The target is a PepSY domain-containing protein from Gammaproteobacteria.

Target sequence: MIKQSLLVLLTALASTQALASAKCEEHPEAERLHPLEMQKKIVNEYGFAIKKFQNSGNCYEIYGWGLNDDKSKYVQIEVYFDTKTGAIVKKEIED

Starting nanobody, numbered sequentially rather than by an antibody scheme: QVQLVESGGGLVQPGRSLRLSCAASGYTISKYMMAWYRQAPGKQRELVASIDVDGKTNYADSVKGRFTISRDNGKNTVYLQMNSLKPEDTAVYYCNVYGNDYWGQGTQVTVSS

Here is the predicted structure of the unmutated complex.
């Protein structure tokens, strides 16, 4: 009983660490994409719908929707972006 | 348990090519920006190349046009193709998740005439 509970706890800890927020490079504010320009890029270039846009550490972060791998339906996503380049630093599909 | 294992280094003559591999376990690399770094003796570790989740790449000026980063998400592996190698490229090469502070052993690249 105790051994099985400990094993489940260890796998849960590994899963939560894998879901931790992304680390992004810190950029001076003058070098960052303006939030408007970042949101334009997210919609127009990446094709993501935005539910929530926020700062998360040194990243821009969204919760929203994007097409799944085979483009058959929109799924919930969480995505982290470099604030200067708008590059995707981490992308997670929400289940 | 997260592991990144670099391989493919060696001793080569200037002008030759090498291809480095980075096999990941405990990470699903398709979710992350991945990068190659290098550290020469007595120098700070420097970013060499990165590839984001969308597949966009960036390179240090010193390697631009000679090195190519790529990824195979199905094999959970990152590559660095190094062409036109110079003695200045001599270093231990490391792969990592961008921004992570965990480091493996790396793979030694030595470019010598």
């Amino acid at each position: 009983m105790i051994k099985q509970s400990l094993l489940v706890l260890l796998t849960a800890l590994a899963s939560t660490q894998a879901l931790a927020s992304a680390k992004c490079e810190e950029h001076p504010e003058a070098e960052r994409l303006h939030p408007l320009e970042m949101q334009k890029k997210i919609v127009n270039e990446y094709g993501f719908a935005i539910k929530k846009f926020q700062n998360s550490g040194n990243c821009y972060e969204i919760y929203g929707w994007g097409l799944n791998d085979d483009k058959s339906k929109y799924v919930q996503i969480e995505v982290y972006f470099d604030t200067k380049t708008g590059a995707i630093v981490k992308k997670e599909i929400e289940d | 348990q997260v592991q990144l294992v670099e391989s493919g280094g060696g001793l080569v003559q200037p002008g030759r090519s090498l291809r480095l591999s980075c096999a990941a376990s405990g990470y699903t690399i398709s979710k992350y920006m991945m990068a190659w770094y290098r550290q020469a003796p007595g120098k700070q570790r420097e970013l060499v190349a990165s590839i984001d989740v969308d597949g966009k790449t960036n390179y240090a000026d010193s390697v631009k046009g000679r090195f190519t980063i790529s990824r195979d998400n199905g094999k959970n592996t990152v590559y660095l193709q190094m062409n036109s190698l110079k003695p200045e490229d001599t270093a231990v090469y490391y792969c990592n998740v961008y921004g992570n502070d965990y480091w493996g052993q790396g793979t030694q690249v030595t470019v010598s005439s």

All structures and binding outcomes here are computed, not measured.

The first trial makes two replacements in the binder's CDR1 loop, Y32T/M33R. Tyr32 rests against the target's Lys90, while Met33 touches the target's Val89 and shares a backbone hydrogen bond with it. The variant is predicted to bind more loosely than the starting design, which remains the reference, the best design so far and the basis of the next trial. No reliable binding arrangement emerges. Shrinking the aromatic residue or putting a charge against valine could each be responsible.

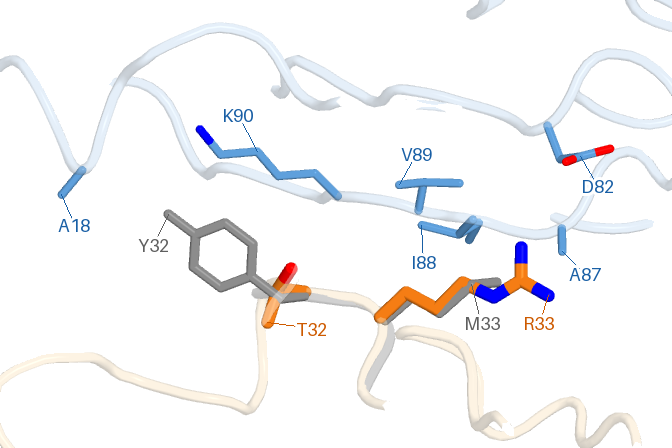
Y32T/M33R is overlaid on the reference pose, with old side chains gray, new ones orange and target residues, including Val89 and Lys90, blue. Dashes in these pictures mark polar contacts in a single prediction; some don't hold up in repeat predictions, and the text doesn't count them.

Next comes Y32W/G99L, changing the same tyrosine and a CDR3 glycine that only grazes the target's Lys23. What this pair does to predicted binding is strengthen it greatly, and it becomes the reference. Trp32 keeps the contact with target Lys90 and adds Ser21 and Ala22, while Leu99 lies along target Lys23, Cys24 and Glu25. Both larger side chains plausibly fill empty space, though their contributions cannot be separated.

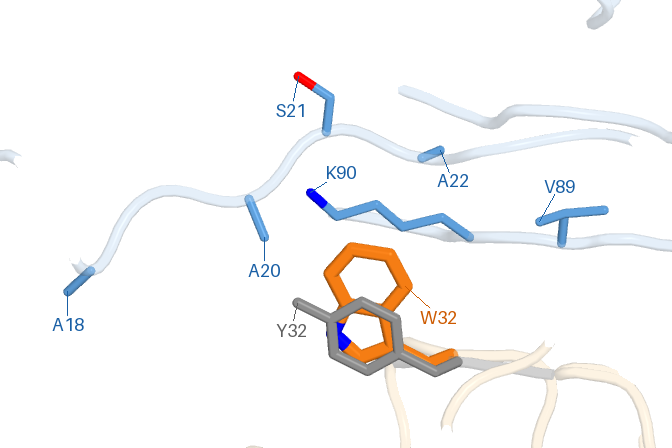
Y32W is shown with target Ser21, Ala22 and Lys90.

M33Q puts a polar amide in place of the methionine beside target Val89. Relative to the reference, the modelled interaction is much weaker. Gln33 keeps both the contact and the backbone bond, but the binder's Asp52 loses its hydrogen bond to the backbone of target Ile88. Glutamine probably suits this greasy spot less well and may unsettle neighboring CDR2.

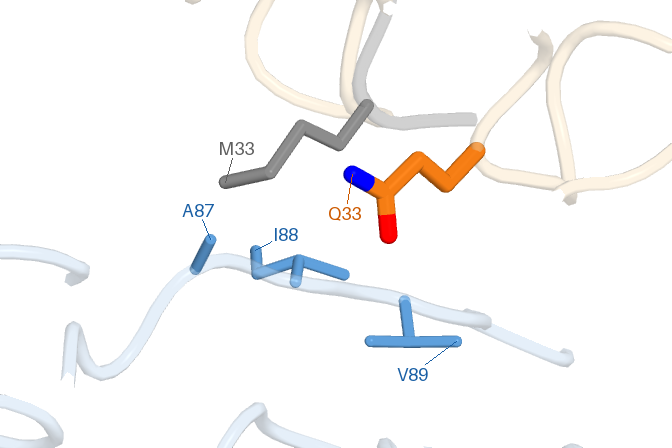
M33Q appears beside target Ala87, Ile88 and Val89.

V53T/D101N alters two loops. In CDR2, Val53 pairs backbones with target Ile88 and touches Ile88, Lys90 and Lys91; in CDR3, Asp101 forms a salt bridge with target Lys23. Should both replacements be made, recognition is expected to deteriorate sharply. The binder finds no convincing placement, perhaps because of a hydroxyl in a nonpolar contact, the lost charge, or both.

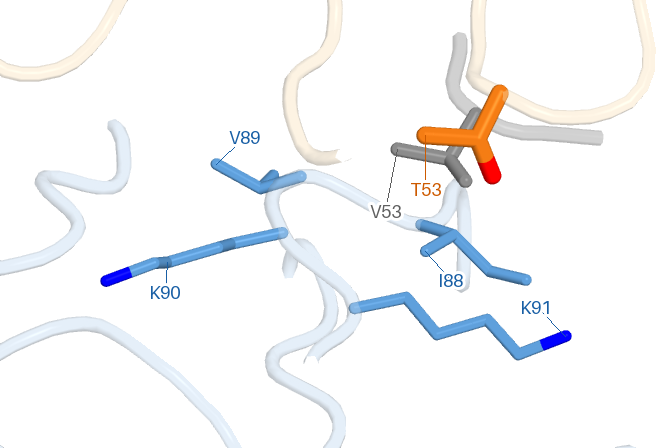
V53T is overlaid on the reference pose near target Ile88, Lys90 and Lys91.

L99F enlarges the CDR3 leucine lying along target Lys23, Cys24 and Glu25. The prediction is a far looser binder, with no dependable pose. Since both glycine and leucine can be accommodated here, the rigid ring is probably too bulky or the wrong shape.

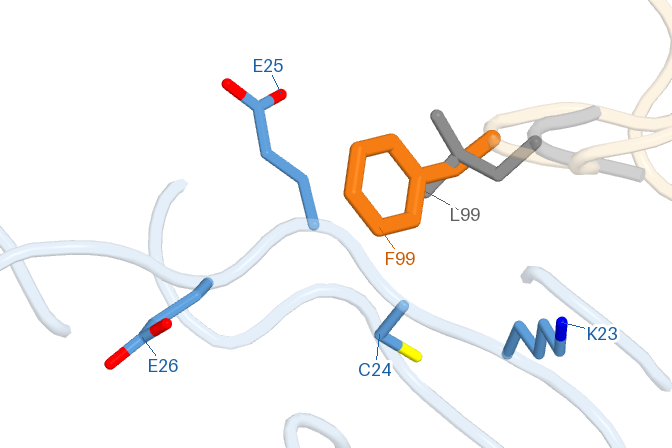
L99F is shown with target Lys23, Cys24 and Glu25.

Y98F removes the hydroxyl from a CDR3 tyrosine that hydrogen-bonds to target Glu25. Its effect on computed binding is to weaken it. The binder adopts a different pose, with Phe98 against target Gln39, Val43 and Ile50. The hydroxyl may help select the original orientation.

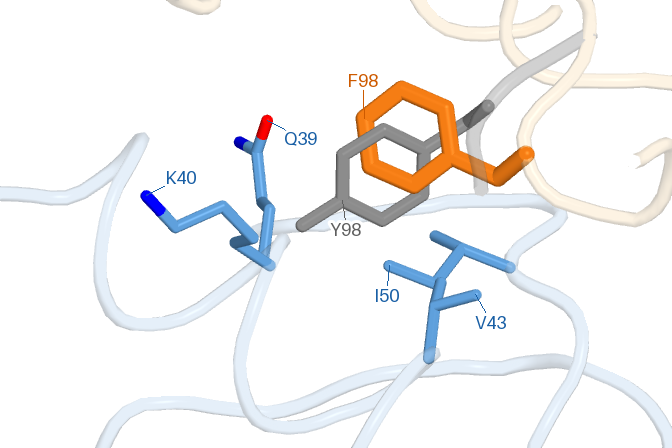
Y98F is shown near target Gln39, Val43 and Ile50, with the reference binder laid onto the new pose.

D52K/D101S replaces two binder acids: Asp52, which bonds to the backbone of target Ile88, and Asp101, the partner of target Lys23. Compared with the reference, the predicted interaction is much weaker, and the binder's position is uncertain. Lysine may crowd CDR2, and serine cannot keep the salt bridge, but neither effect is isolated.

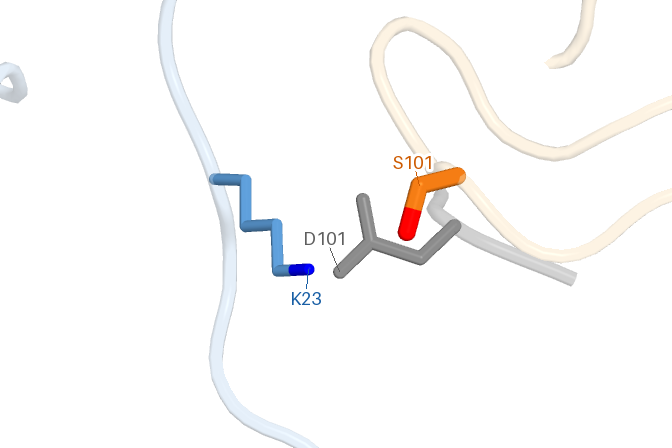
D101S is overlaid on the reference pose beside target Lys23.

Y27V/D52S changes that same Asp52 along with CDR1's Tyr27, which has no consistent target contact. With these replacements, recognition is predicted to improve, and both join the reference. Val27 and the framework's Val2 now meet target Leu19. Ser52 only brushes target Ala87 and Ile88, and the binder's Val53 loses touch with target Lys91, but Asp54 in CDR2 gains hydrogen bonds to target Tyr46 and the Ile88 backbone. The smaller residues may let the loops settle differently, with Asp54 taking over Asp52's role.

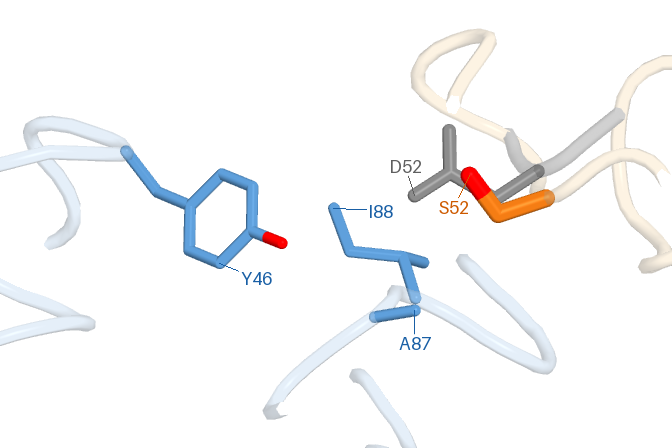
D52S is shown with target Tyr46, Ala87 and Ile88.

V53E/Y102R introduces two charges. Val53 sits against target Ile88 and Lys90, while CDR3's Tyr102 touches target Leu19 and hydrogen-bonds to the Ala18 backbone. This variant is computed to bind far more loosely, and no trustworthy complex results. Both sites involve hydrophobic partners, where burying a charge is likely costly.

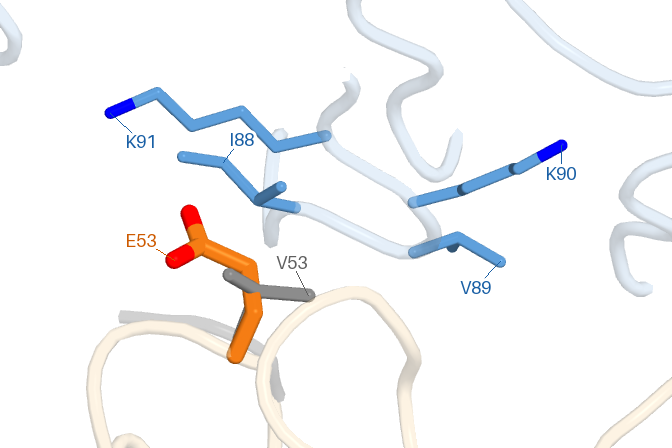
V53E is overlaid on the reference pose near target Ile88 and Lys90.

W32Y/D54A trims two side chains. Trp32 spans target Leu19, Ser21, Ala22 and Lys90, and Asp54 both touches and hydrogen-bonds to target Tyr46 and Ile88. What the pair does to modelled binding is weaken it severely, leaving no clear pose. Reduced aromatic surface and lost hydrogen bonds are both plausible causes.

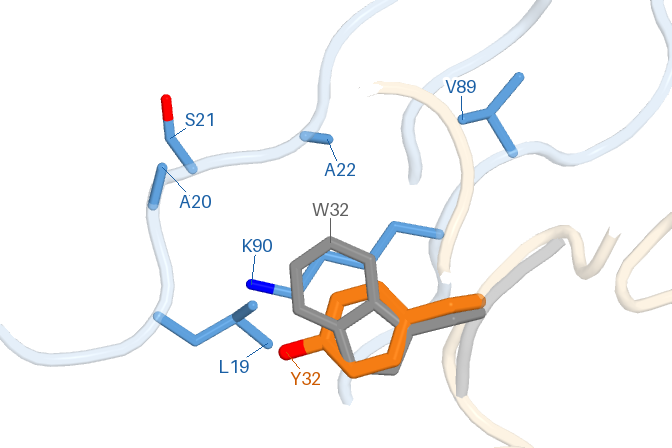
W32Y is overlaid on the reference pose among target Leu19, Ser21, Ala22 and Lys90.

D54A alone removes the carboxylate facing target Tyr46 and Ile88 while keeping the binder's Trp32. Relative to the reference, the predicted interaction is much weaker, again without a reliable placement. This replacement is enough to do the damage, which suggests that the hydrogen bonds matter and leaves the cost of W32Y unknown.

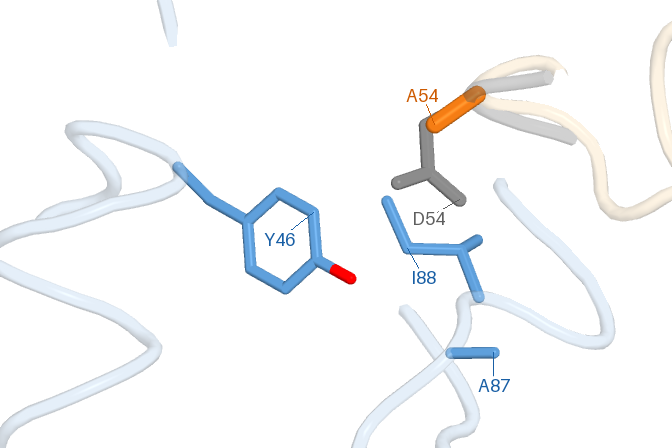
D54A is overlaid on the reference pose beside target Tyr46 and Ile88.

D54G removes that same side chain entirely. Should it be made, recognition is expected to deteriorate badly. No well-defined complex appears, so extra loop flexibility seems no substitute for the acid's contacts.

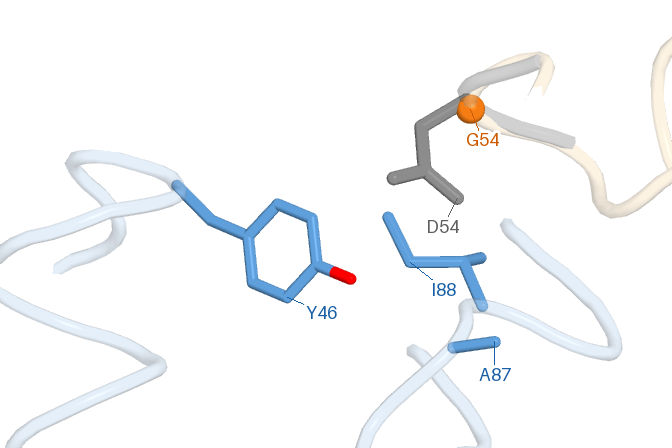
D54G is overlaid on the reference pose near target Tyr46, Ala87 and Ile88.

S52F puts a large ring where the binder's serine skims target Ala87 and Ile88. The binder is predicted to be far looser, with no settled position. Aspartate and serine both fit here, so the likely problem is bulk: a light contact need not mean there is room to fill.

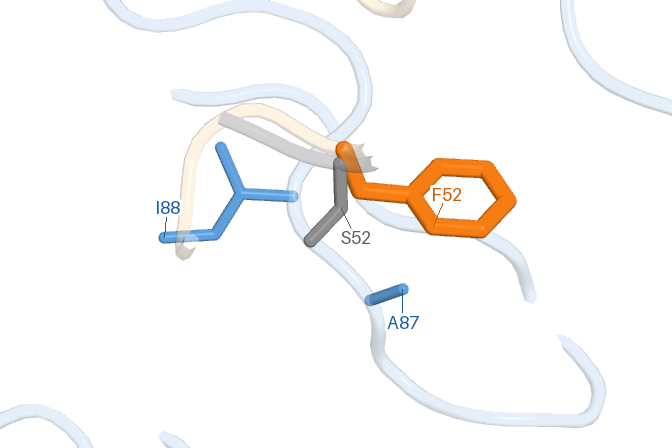
S52F is overlaid on the reference pose beside target Ala87 and Ile88.

D54E lengthens the acid bonded to target Tyr46 and the Ile88 backbone by one carbon. Its effect on predicted binding is to strengthen it, and it enters the reference. Glu54 has the same partners as before, so the contacts alone do not explain the gain. The extra reach might allow better hydrogen-bond geometry.

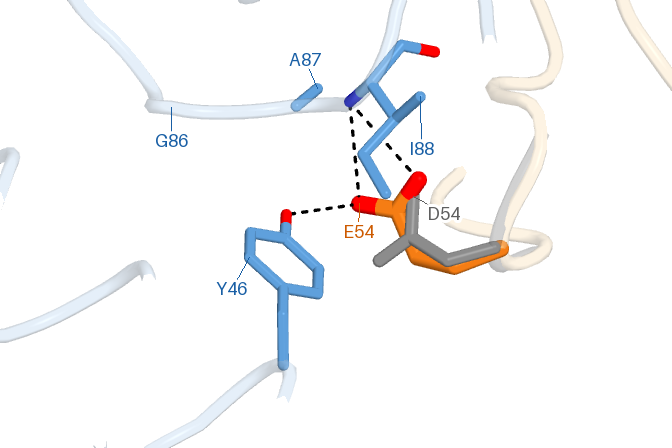
D54E is shown with target Tyr46 and Ile88.

M33L/V97G changes the methionine against target Val89 and a CDR3 valine resting on target Ala20. Against the reference, the computed interaction is much weaker, and no credible pose is found. Branched leucine may fit less well than flexible methionine, while glycine gives up a contact and could loosen CDR3.

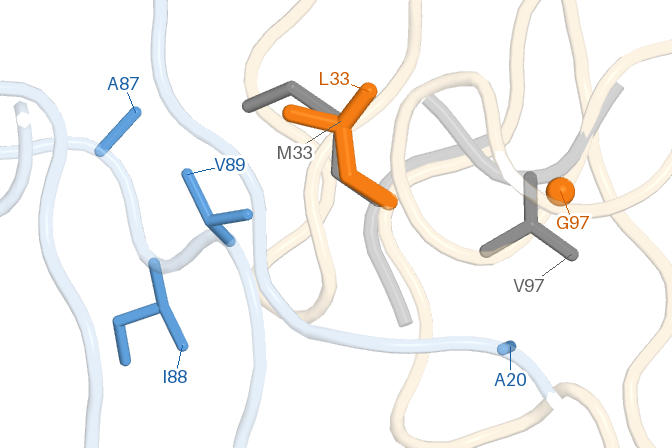
M33L/V97G is overlaid on the reference pose near target Ala20 and Val89.

E54L/N100D replaces the acid bonded to target Tyr46 and Ile88, plus a CDR3 asparagine that touches target Ala20 and hydrogen-bonds to the Ser21 backbone. With both made, recognition is predicted to deteriorate steeply, and the binder cannot be placed with confidence. Leucine's side chain forms no hydrogen bonds and aspartate lacks asparagine's donor group, so either could be the cause.

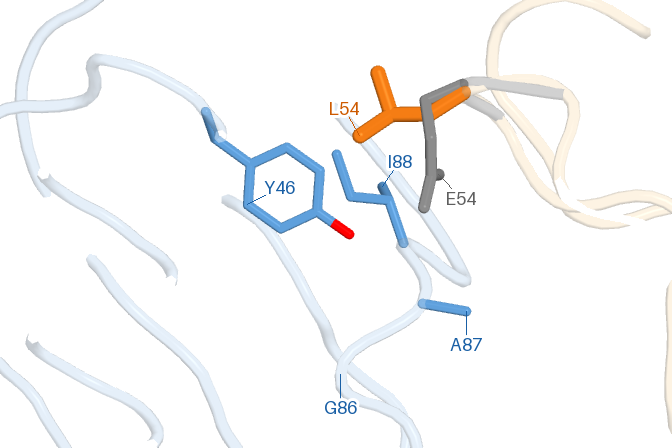
E54L is overlaid on the reference pose beside target Tyr46 and Ile88.

The best design overall carries Y27V/Y32W/D52S/D54E/G99L. It has a confidently modelled interface and is predicted to bind far better than the start.

Final sequence: QVQLVESGGGLVQPGRSLRLSCAASGVTISKWMMAWYRQAPGKQRELVASISVEGKTNYADSVKGRFTISRDNGKNTVYLQMNSLKPEDTAVYYCNVYLNDYWGQGTQVTVSS

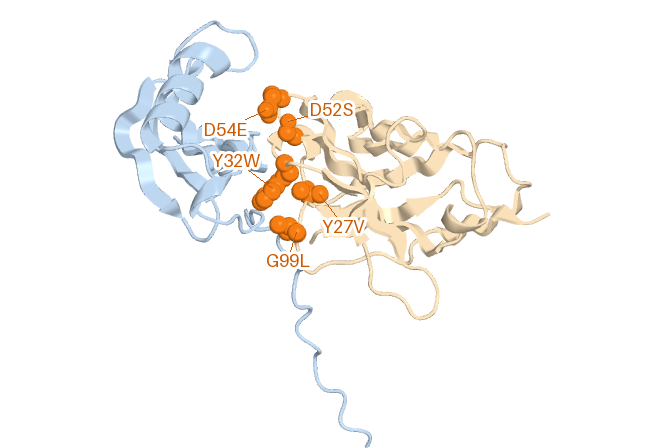
The whole final complex shows the target in pale blue and the binder in pale orange, with side chains changed from the start as orange spheres.

For this target, the predictions favor a binder that pairs backbones with the stretch from Ile88 to Lys91. Binder residues Lys31, Met33 and Val53 do this, with Lys31 adding a salt bridge to target Glu92. Position 33 appears to suit a flexible hydrophobic side chain, and 53 a compact nonpolar one. Nearby, the models prefer a small residue at 52 and an acid at 54, ideally glutamate, to reach target Tyr46 and the Ile88 backbone.

They also favor covering the target's loop from Ala18 to Cys24. A broad tryptophan at binder position 32 and a medium-sized leucine at 99 help as a pair, supported by Val2, Val97, Asn100 and Tyr102.

The clearest things to avoid in the binder, each predicted to hurt on its own, are phenylalanine at 52 or 99, glutamine at 33, stripping the acid from 54 and removing Tyr98's hydroxyl. New charges at hydrophobic contacts and neutralizing Asp101 also look unfavorable, although that evidence comes only from paired replacements.